# Substitutions in a minibinder against ribosomal RNA large subunit methyltransferase H

The target was ribosomal RNA large subunit methyltransferase H.

Target sequence: MKISVVCFQKNRHAELEAAEGEYLKRLAARARVEVHPIARWKDGDGVPERLCKGAHVVGLYVGGKQYTSEKLAQHLQDLMNQGRSHLVLVIGAAEGMPAGVERQVQERWSLSPLTFSHQLARLLVLEALYRSFDILGGGRYHKA

Starting binder sequence: GLSPELLKKIRKIIRKESRAYVKGKKFSKKELKSAIAELQKLIKEGEKEGLAPLLQIMYEVALQEAEEALQ

Predicted structure:
Amino acid sequence: MKISVVCFQKNRHAELEAAEGEYLKRLAARARVEVHPIARWKDGDGVPERLCKGAHVVGLYVGGKQYTSEKLAQHLQDLMNQGRSHLVLVIGAAEGMPAGVERQVQERWSLSPLTFSHQLARLLVLEALYRSFDILGGGRYHKA
Amino acid sequence: GLSPELLKKIRKIIRKESRAYVKGKKFSKKELKSAIAELQKLIKEGEKEGLAPLLQIMYEVALQEAEEALQ
């Protein structure tokens, strides 16, 4: 499974990016995970087609379906069993999810009951993915 | 997991952002009590199900900041 984390953000935080790099390095043994920051957009814009064509598009929202590590791991397994080969996880802008992205979203997830900055949300997503693949690797018949 | 040194740095960032968020939103006492109850539930459930380290830190810090704001 390929996973693209798309984030609508204008600002960067070097210390959080270092932590993201550690998760991406550890994830590389388990899954193909990429982070795609989008620094410029209009509200009517969606995720660029080159990043999401044929993908299962998920928006991250406070009001989305809540997942623990075990439940998220199982859901990722279910998506893989359904033949989903590309997952796009979208983190909206500080002012909210762009309207163009809302039309693309097929699922809504919540990884926290509280709103976080974009940098913390990216890090949270990467940790959740790492934990989920670690759980699946420990209990999966398709070990790498 | 992340190294203990990196987790310590991340914890400081989480605390700073949580404090700014709680103060900036100016939550009512009712909202704070509701958030505290929800955070306590999430922390307890996470201990049973193996909550991811960053989520655990975030919930614990958010709980602390919400409790301080209520007082």

All structures and effects on binding were computed, not measured.

## Variant 1

Per the model, Glu17Gln, Pro53Asp and Leu54Asn together probably impaired recognition of the target. Originally, binder Glu17 hydrogen-bonded to target Ser117, while Leu54 in helix 3 lay against target Tyr23, Leu123 and Glu127. The variant could not be placed reliably, but lost hydrophobic packing and a new acid near target Glu127 were plausible causes. The starting sequence remained the working design.

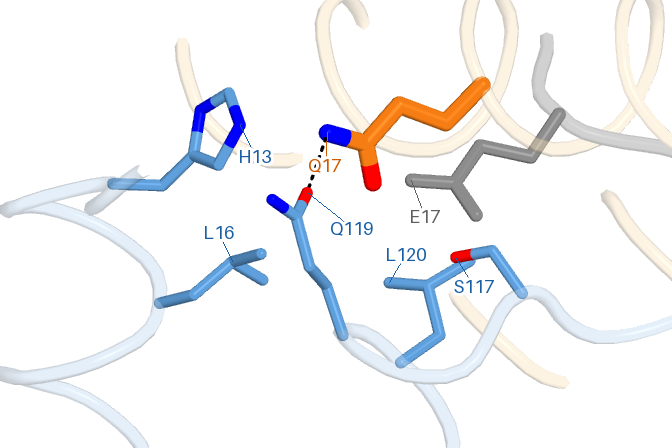
Glu17Gln near target Ser117 and Leu120, with the old side chain gray, the new one orange and target residues blue. Throughout, dashed lines are the polar contacts of just the one model drawn; a bond that most other predictions lack is treated as absent in the text.

## Variant 2

The Leu6Val, Leu42Ser and Ala52Leu variant was judged equivalent to the working design in predicted binding and was not retained. The smaller side chains at binder positions 6 and 42 lost hold of target Ala19 and Pro113, respectively. The pose shifted, and the new loop leucine reached target Tyr23, so gains may have offset losses.

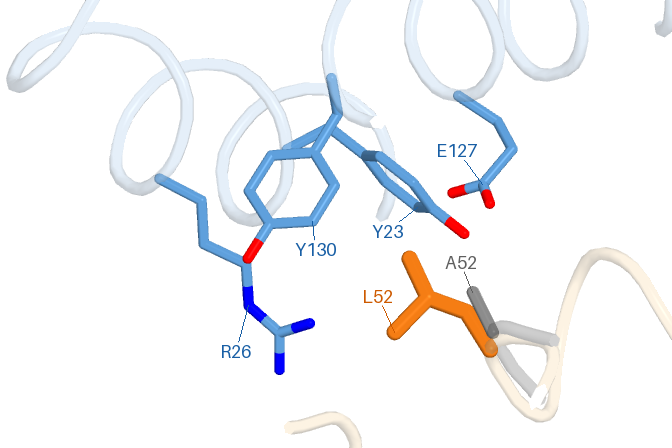
Ala52Leu near target Tyr23 and Glu127, with the old binder superposed on the new pose.

## Variant 3

The Glu38His form was predicted to grip the target about as tightly as before. In binder helix 2, glutamate had only grazed target Gln66 and Pro113, whereas histidine rested on both and hydrogen-bonded to the glutamine. The closer contact brought no evident benefit, and Glu38 stayed.

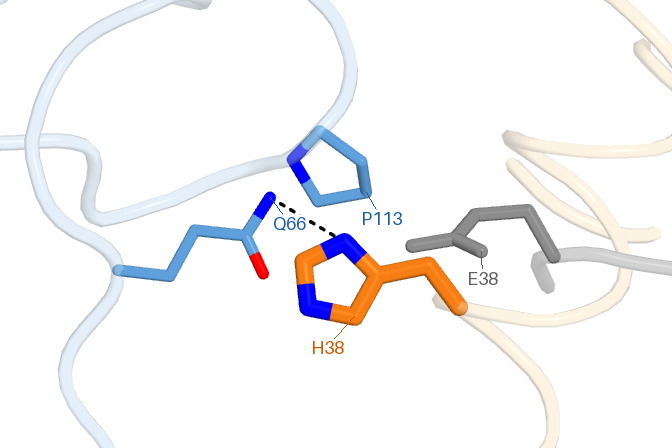
Glu38His beside target Gln66 and Pro113.

## Variant 4

Modelling indicated that Glu38Thr with Leu54Arg probably weakened recognition, and both were discarded. No dependable pose emerged to explain this. As in variant 1, however, the binder had given up a leucine that covered target Tyr23 and Leu123.

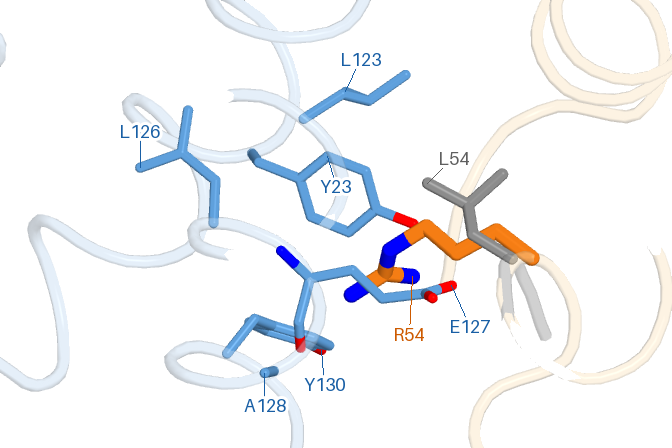
Leu54Arg near target Tyr23, Leu123 and Glu127, with the variant superposed on the earlier pose.

## Variant 5

With Leu2Phe, Ile10Tyr and Glu38Met, computed binding was comparable to that of the working design, which was kept. Binder Phe2 extended the N-terminal contacts to target Arg26 and Tyr141, and Met38 met target Pro113. In helix 1, Tyr10 exchanged packing against target Leu123 for a hydrogen bond to the backbone of target Ala19. Together, these changes offered no net advantage.

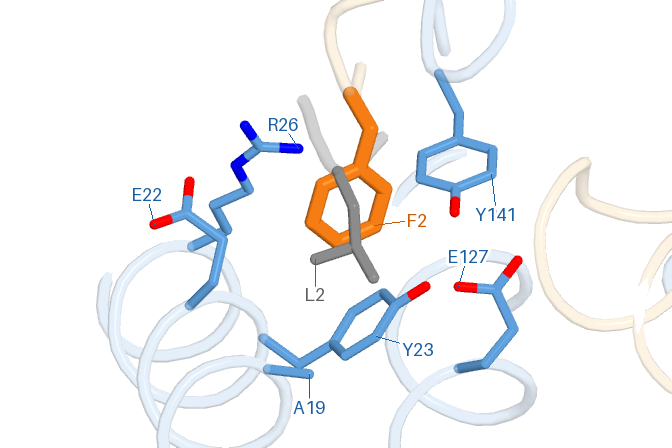
Leu2Phe among target Glu22, Tyr23, Arg26 and Tyr141.

## Variant 6

The binder carrying Ala35Leu and Met58Leu was predicted to hold the target more tightly and became the working design. Leu35 brought helix 2 just within reach of target Leu114. In helix 3, Leu58 kept the methionine's contact with target Phe116 but not with Leu120 or Leu124, and binder Tyr59 gained a hydrogen bond to target Ser112. The less flexible leucine may have suited this hydrophobic patch, although neither substitution was tested alone.

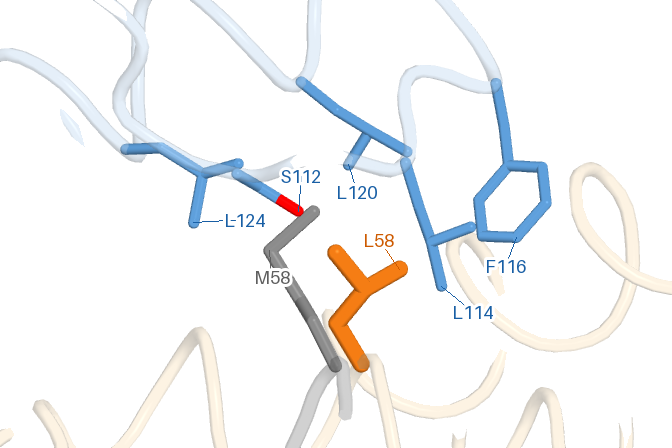
Met58Leu facing target Phe116, Leu120 and Leu124.

## Variant 7

Per the model, Tyr59Asn probably enhanced recognition greatly, and it was carried forward. The helix 3 tyrosine had engaged target Ser112 and Leu114, whereas asparagine made no persistent contact. Meanwhile, binder Glu17 gained a hydrogen bond to the backbone of target Ser117, and binder Tyr21 reached target Leu114. Removing the bulky ring may have let the binder settle better against this target loop, despite some lost packing elsewhere.

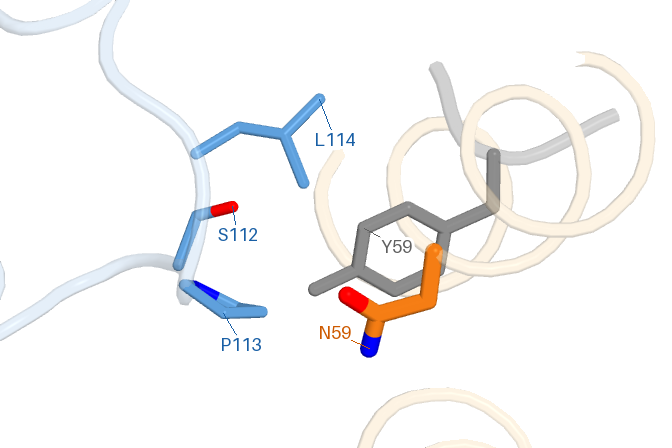
Tyr59Asn beside target Ser112, Pro113 and Leu114.

## Variant 8

The Leu7Ile, Val22Leu and Leu55Gln variant was judged better in predicted binding, and all three substitutions entered the working design. In helix 1, position 7 stayed off the interface, while Leu22 reached target Leu114. In helix 3, Gln55 traded packing against target Leu111 and Leu124 for a hydrogen bond to the Leu111 backbone. Either the added hydrophobic cover or this polar pairing could have helped.

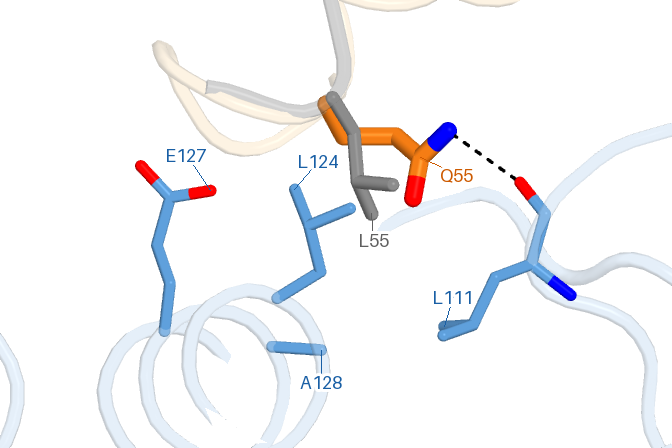
Leu55Gln near target Leu111, Leu124 and Glu127.

## Variant 9

The Leu54His form was predicted to grip far less tightly and was rejected. Histidine hydrogen-bonded to target Glu127 but moved from target Leu123 to Leu124, and binder Leu2, Ile13 and Leu39 all lost some packing. This isolated change suggested that a hydrogen bond could not replace the leucine's nonpolar fit.

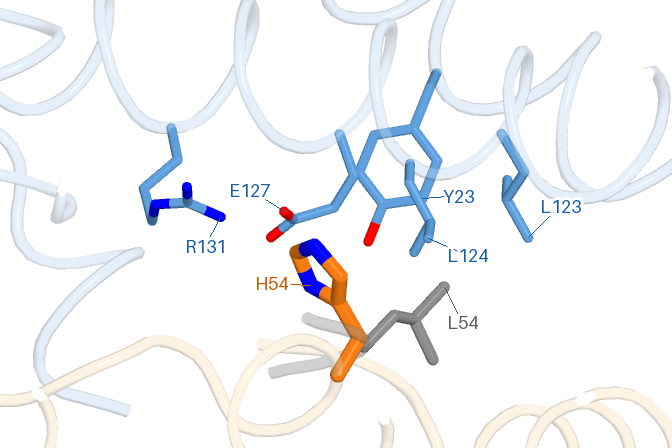
Leu54His near target Leu123, Leu124 and Glu127.

## Variant 10

According to the model, Leu35Ala with Leu58Met probably impaired recognition severely, so both leucines stayed. In this reversal of variant 6, binder Ala35 no longer reached target Pro113, and binder Met58 left target Phe116 for Leu111, Ser112 and Thr115. N-terminal contacts also loosened. The result supported the leucine pair without separating their contributions.

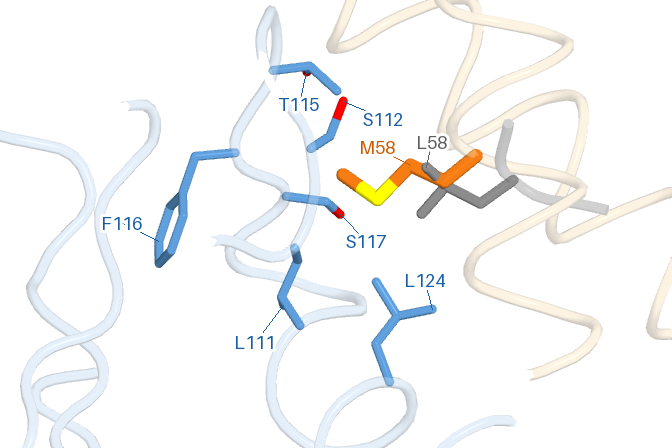
Leu58Met among target Leu111, Ser112, Thr115 and Phe116.

## Variant 11

For Ile10Val with Ser18Asn, both in helix 1, computed binding was far worse than for the working design, and neither was kept. Binder Val10 still touched target Leu123, and binder Asn18 pressed more closely than serine on target Leu114, which lost contact with binder Leu39. These modest changes did not explain so large a decline.

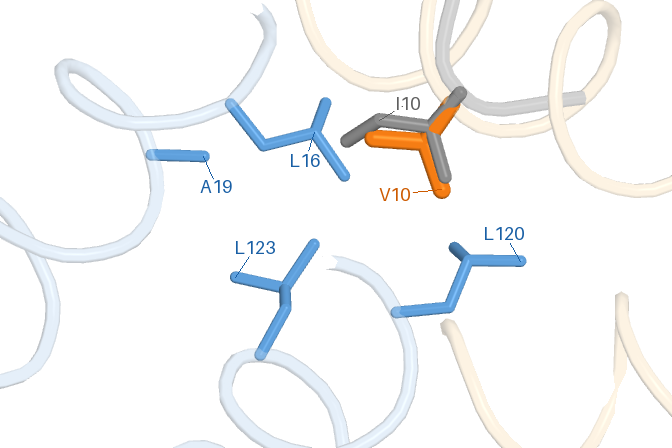
Ile10Val near target Leu16, Ala19, Leu120 and Leu123.

## Variant 12

The Ile14Trp, Ala52His and Gln55Tyr form was expected to bind much more loosely and was dropped. Binder Trp14 spread onto target Thr115 and Ser117. Binder His52 hydrogen-bonded to target Glu127 and Arg131, but its backbone bond to target Ser69 disappeared, as did the bonds from binder position 55 to target Leu111 and Glu127. The pose shifted, possibly to accommodate the larger rings.

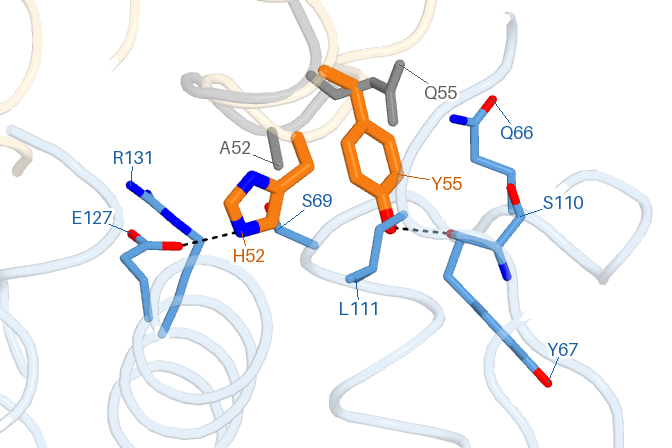
Ala52His and Gln55Tyr near target Ser69, Leu111, Glu127 and Arg131, with the old binder superposed on the new pose.

## Variant 13

In the model, Glu17Asn, Leu42Glu and Leu51Glu probably harmed recognition greatly, and none was adopted. The shorter binder Asn17 still bonded to the backbone of target Ser117 but no longer to its side chain. The glutamates at binder positions 42 and 51 lost the leucines' packing against target Gln66 and Thr68. Binder Glu49 and Gly50 also lost bonds to target Lys71 and Ser69, suggesting disruption around the loop after helix 2.

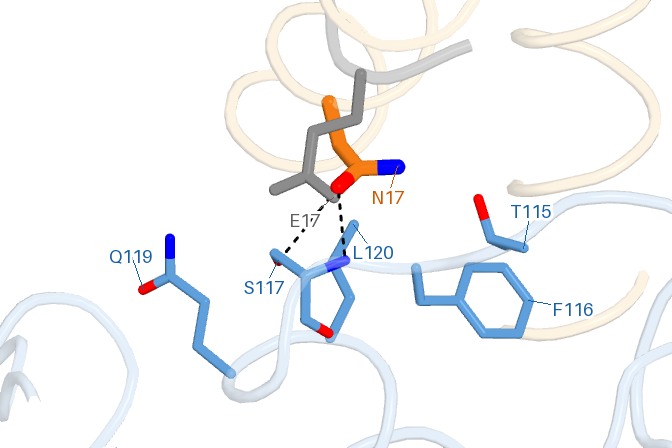
Glu17Asn beside target Phe116, Ser117 and Leu120.

## Variant 14

The Leu2Asn, Lys9Glu and Leu54Lys variant was judged worse in predicted binding and was set aside. Binder Asn2 replaced packing along target Ala19, Glu22 and Tyr23 with a hydrogen bond to the tyrosine. Binder Glu9 put a like charge beside target Glu15. Binder Lys54 retained contact with target Leu123 and formed a salt bridge with target Glu127, which apparently did not compensate.

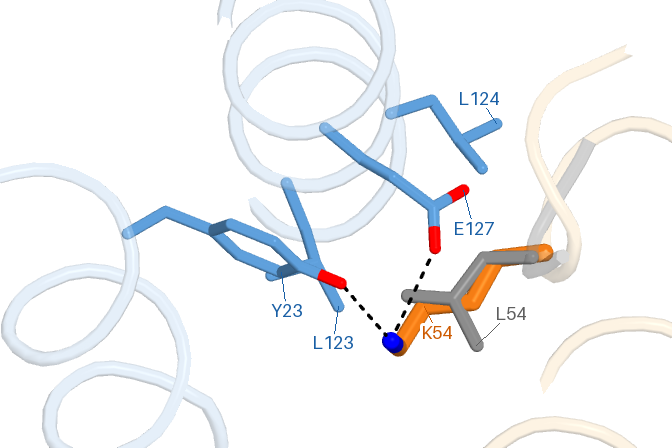
Leu54Lys near target Tyr23, Leu123 and Glu127.

## Variant 15

With Gly50Gln and Leu54Arg, the binder's predicted grip was far weaker, and the working design stood. Binder Gln50 lost the backbone hydrogen bonds to target Ser69, which may have required glycine's conformational freedom. Binder Arg54 paired with target Glu127 but left target Leu123 and approached the positive charge of target Arg131. Either substitution could have been responsible.

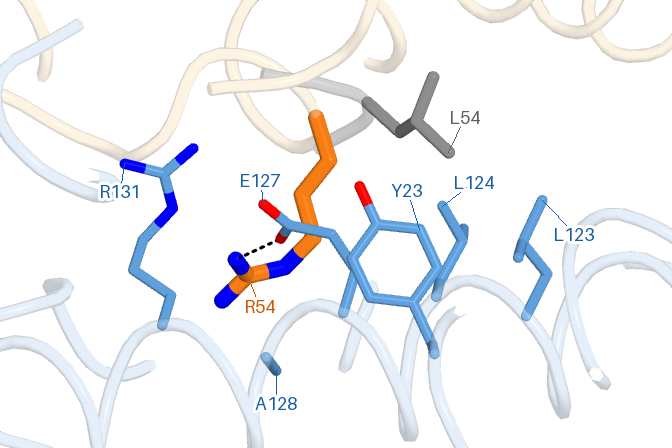
Leu54Arg near target Leu123, Glu127 and Arg131.

## Variant 16

Per the model, Glu49Ser probably impaired recognition, and it was not retained. At the end of binder helix 2, glutamate had formed a hydrogen bond with target Thr68 and a salt bridge with target Lys71. Short, uncharged serine made neither, and binder Gly50 lost its backbone pairing with target Ser69. The glutamate therefore appeared to help anchor the adjoining loop.

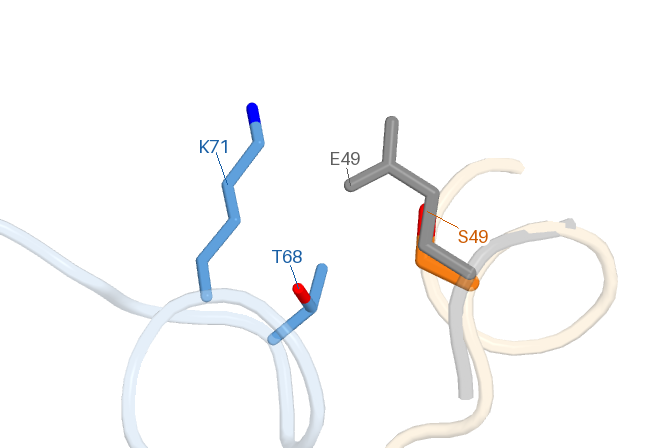
Glu49Ser beside target Thr68 and Lys71.

## Final design and target preferences

The best design was variant 8, which carried Leu7Ile, Val22Leu, Ala35Leu, Leu55Gln, Met58Leu and Tyr59Asn. Its predicted binding was far better than that of the starting binder, and its interface was modelled with confidence.

Final binder sequence: GLSPELIKKIRKIIRKESRAYLKGKKFSKKELKSLIAELQKLIKEGEKEGLAPLQQILNEVALQEAEEALQ

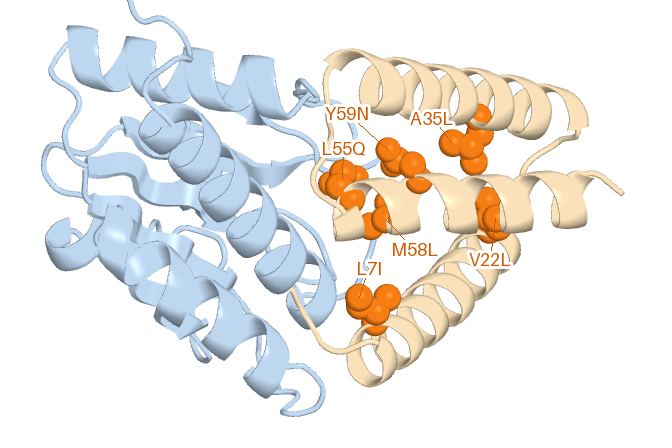
The final complex, with the target pale blue, the binder pale orange and the substituted side chains as orange spheres.

The predictions favored a largely aliphatic binding face: binder Ile10 and Leu54 on target Leu123, binder Ile13 and Ile14 on target Leu120, and binder Leu58 on target Phe116 and Leu124. Binder Tyr21, Leu22, Leu35, Leu39 and Leu42 covered the target loop around Pro113 and Leu114. Among these binder positions, only Leu54 was tested alone.

Around this face, the favored design paired binder Glu17 with target Ser117, binder Lys9 with target Glu15, and binder Gln55 with the backbone of target Leu111. It kept an acid at binder position 49 for target Thr68 and Lys71, followed by a glycine whose backbone met target Ser69.

The predictions preferred asparagine to tyrosine at binder position 59 and disfavored polar or charged replacements for Leu54 and serine at 49. Combined substitutions argued more tentatively against acids at binder positions 9, 42 and 51, and against adding rings at 14, 52 and 55 together. New polar bonds did not reliably improve predicted binding when established packing was lost.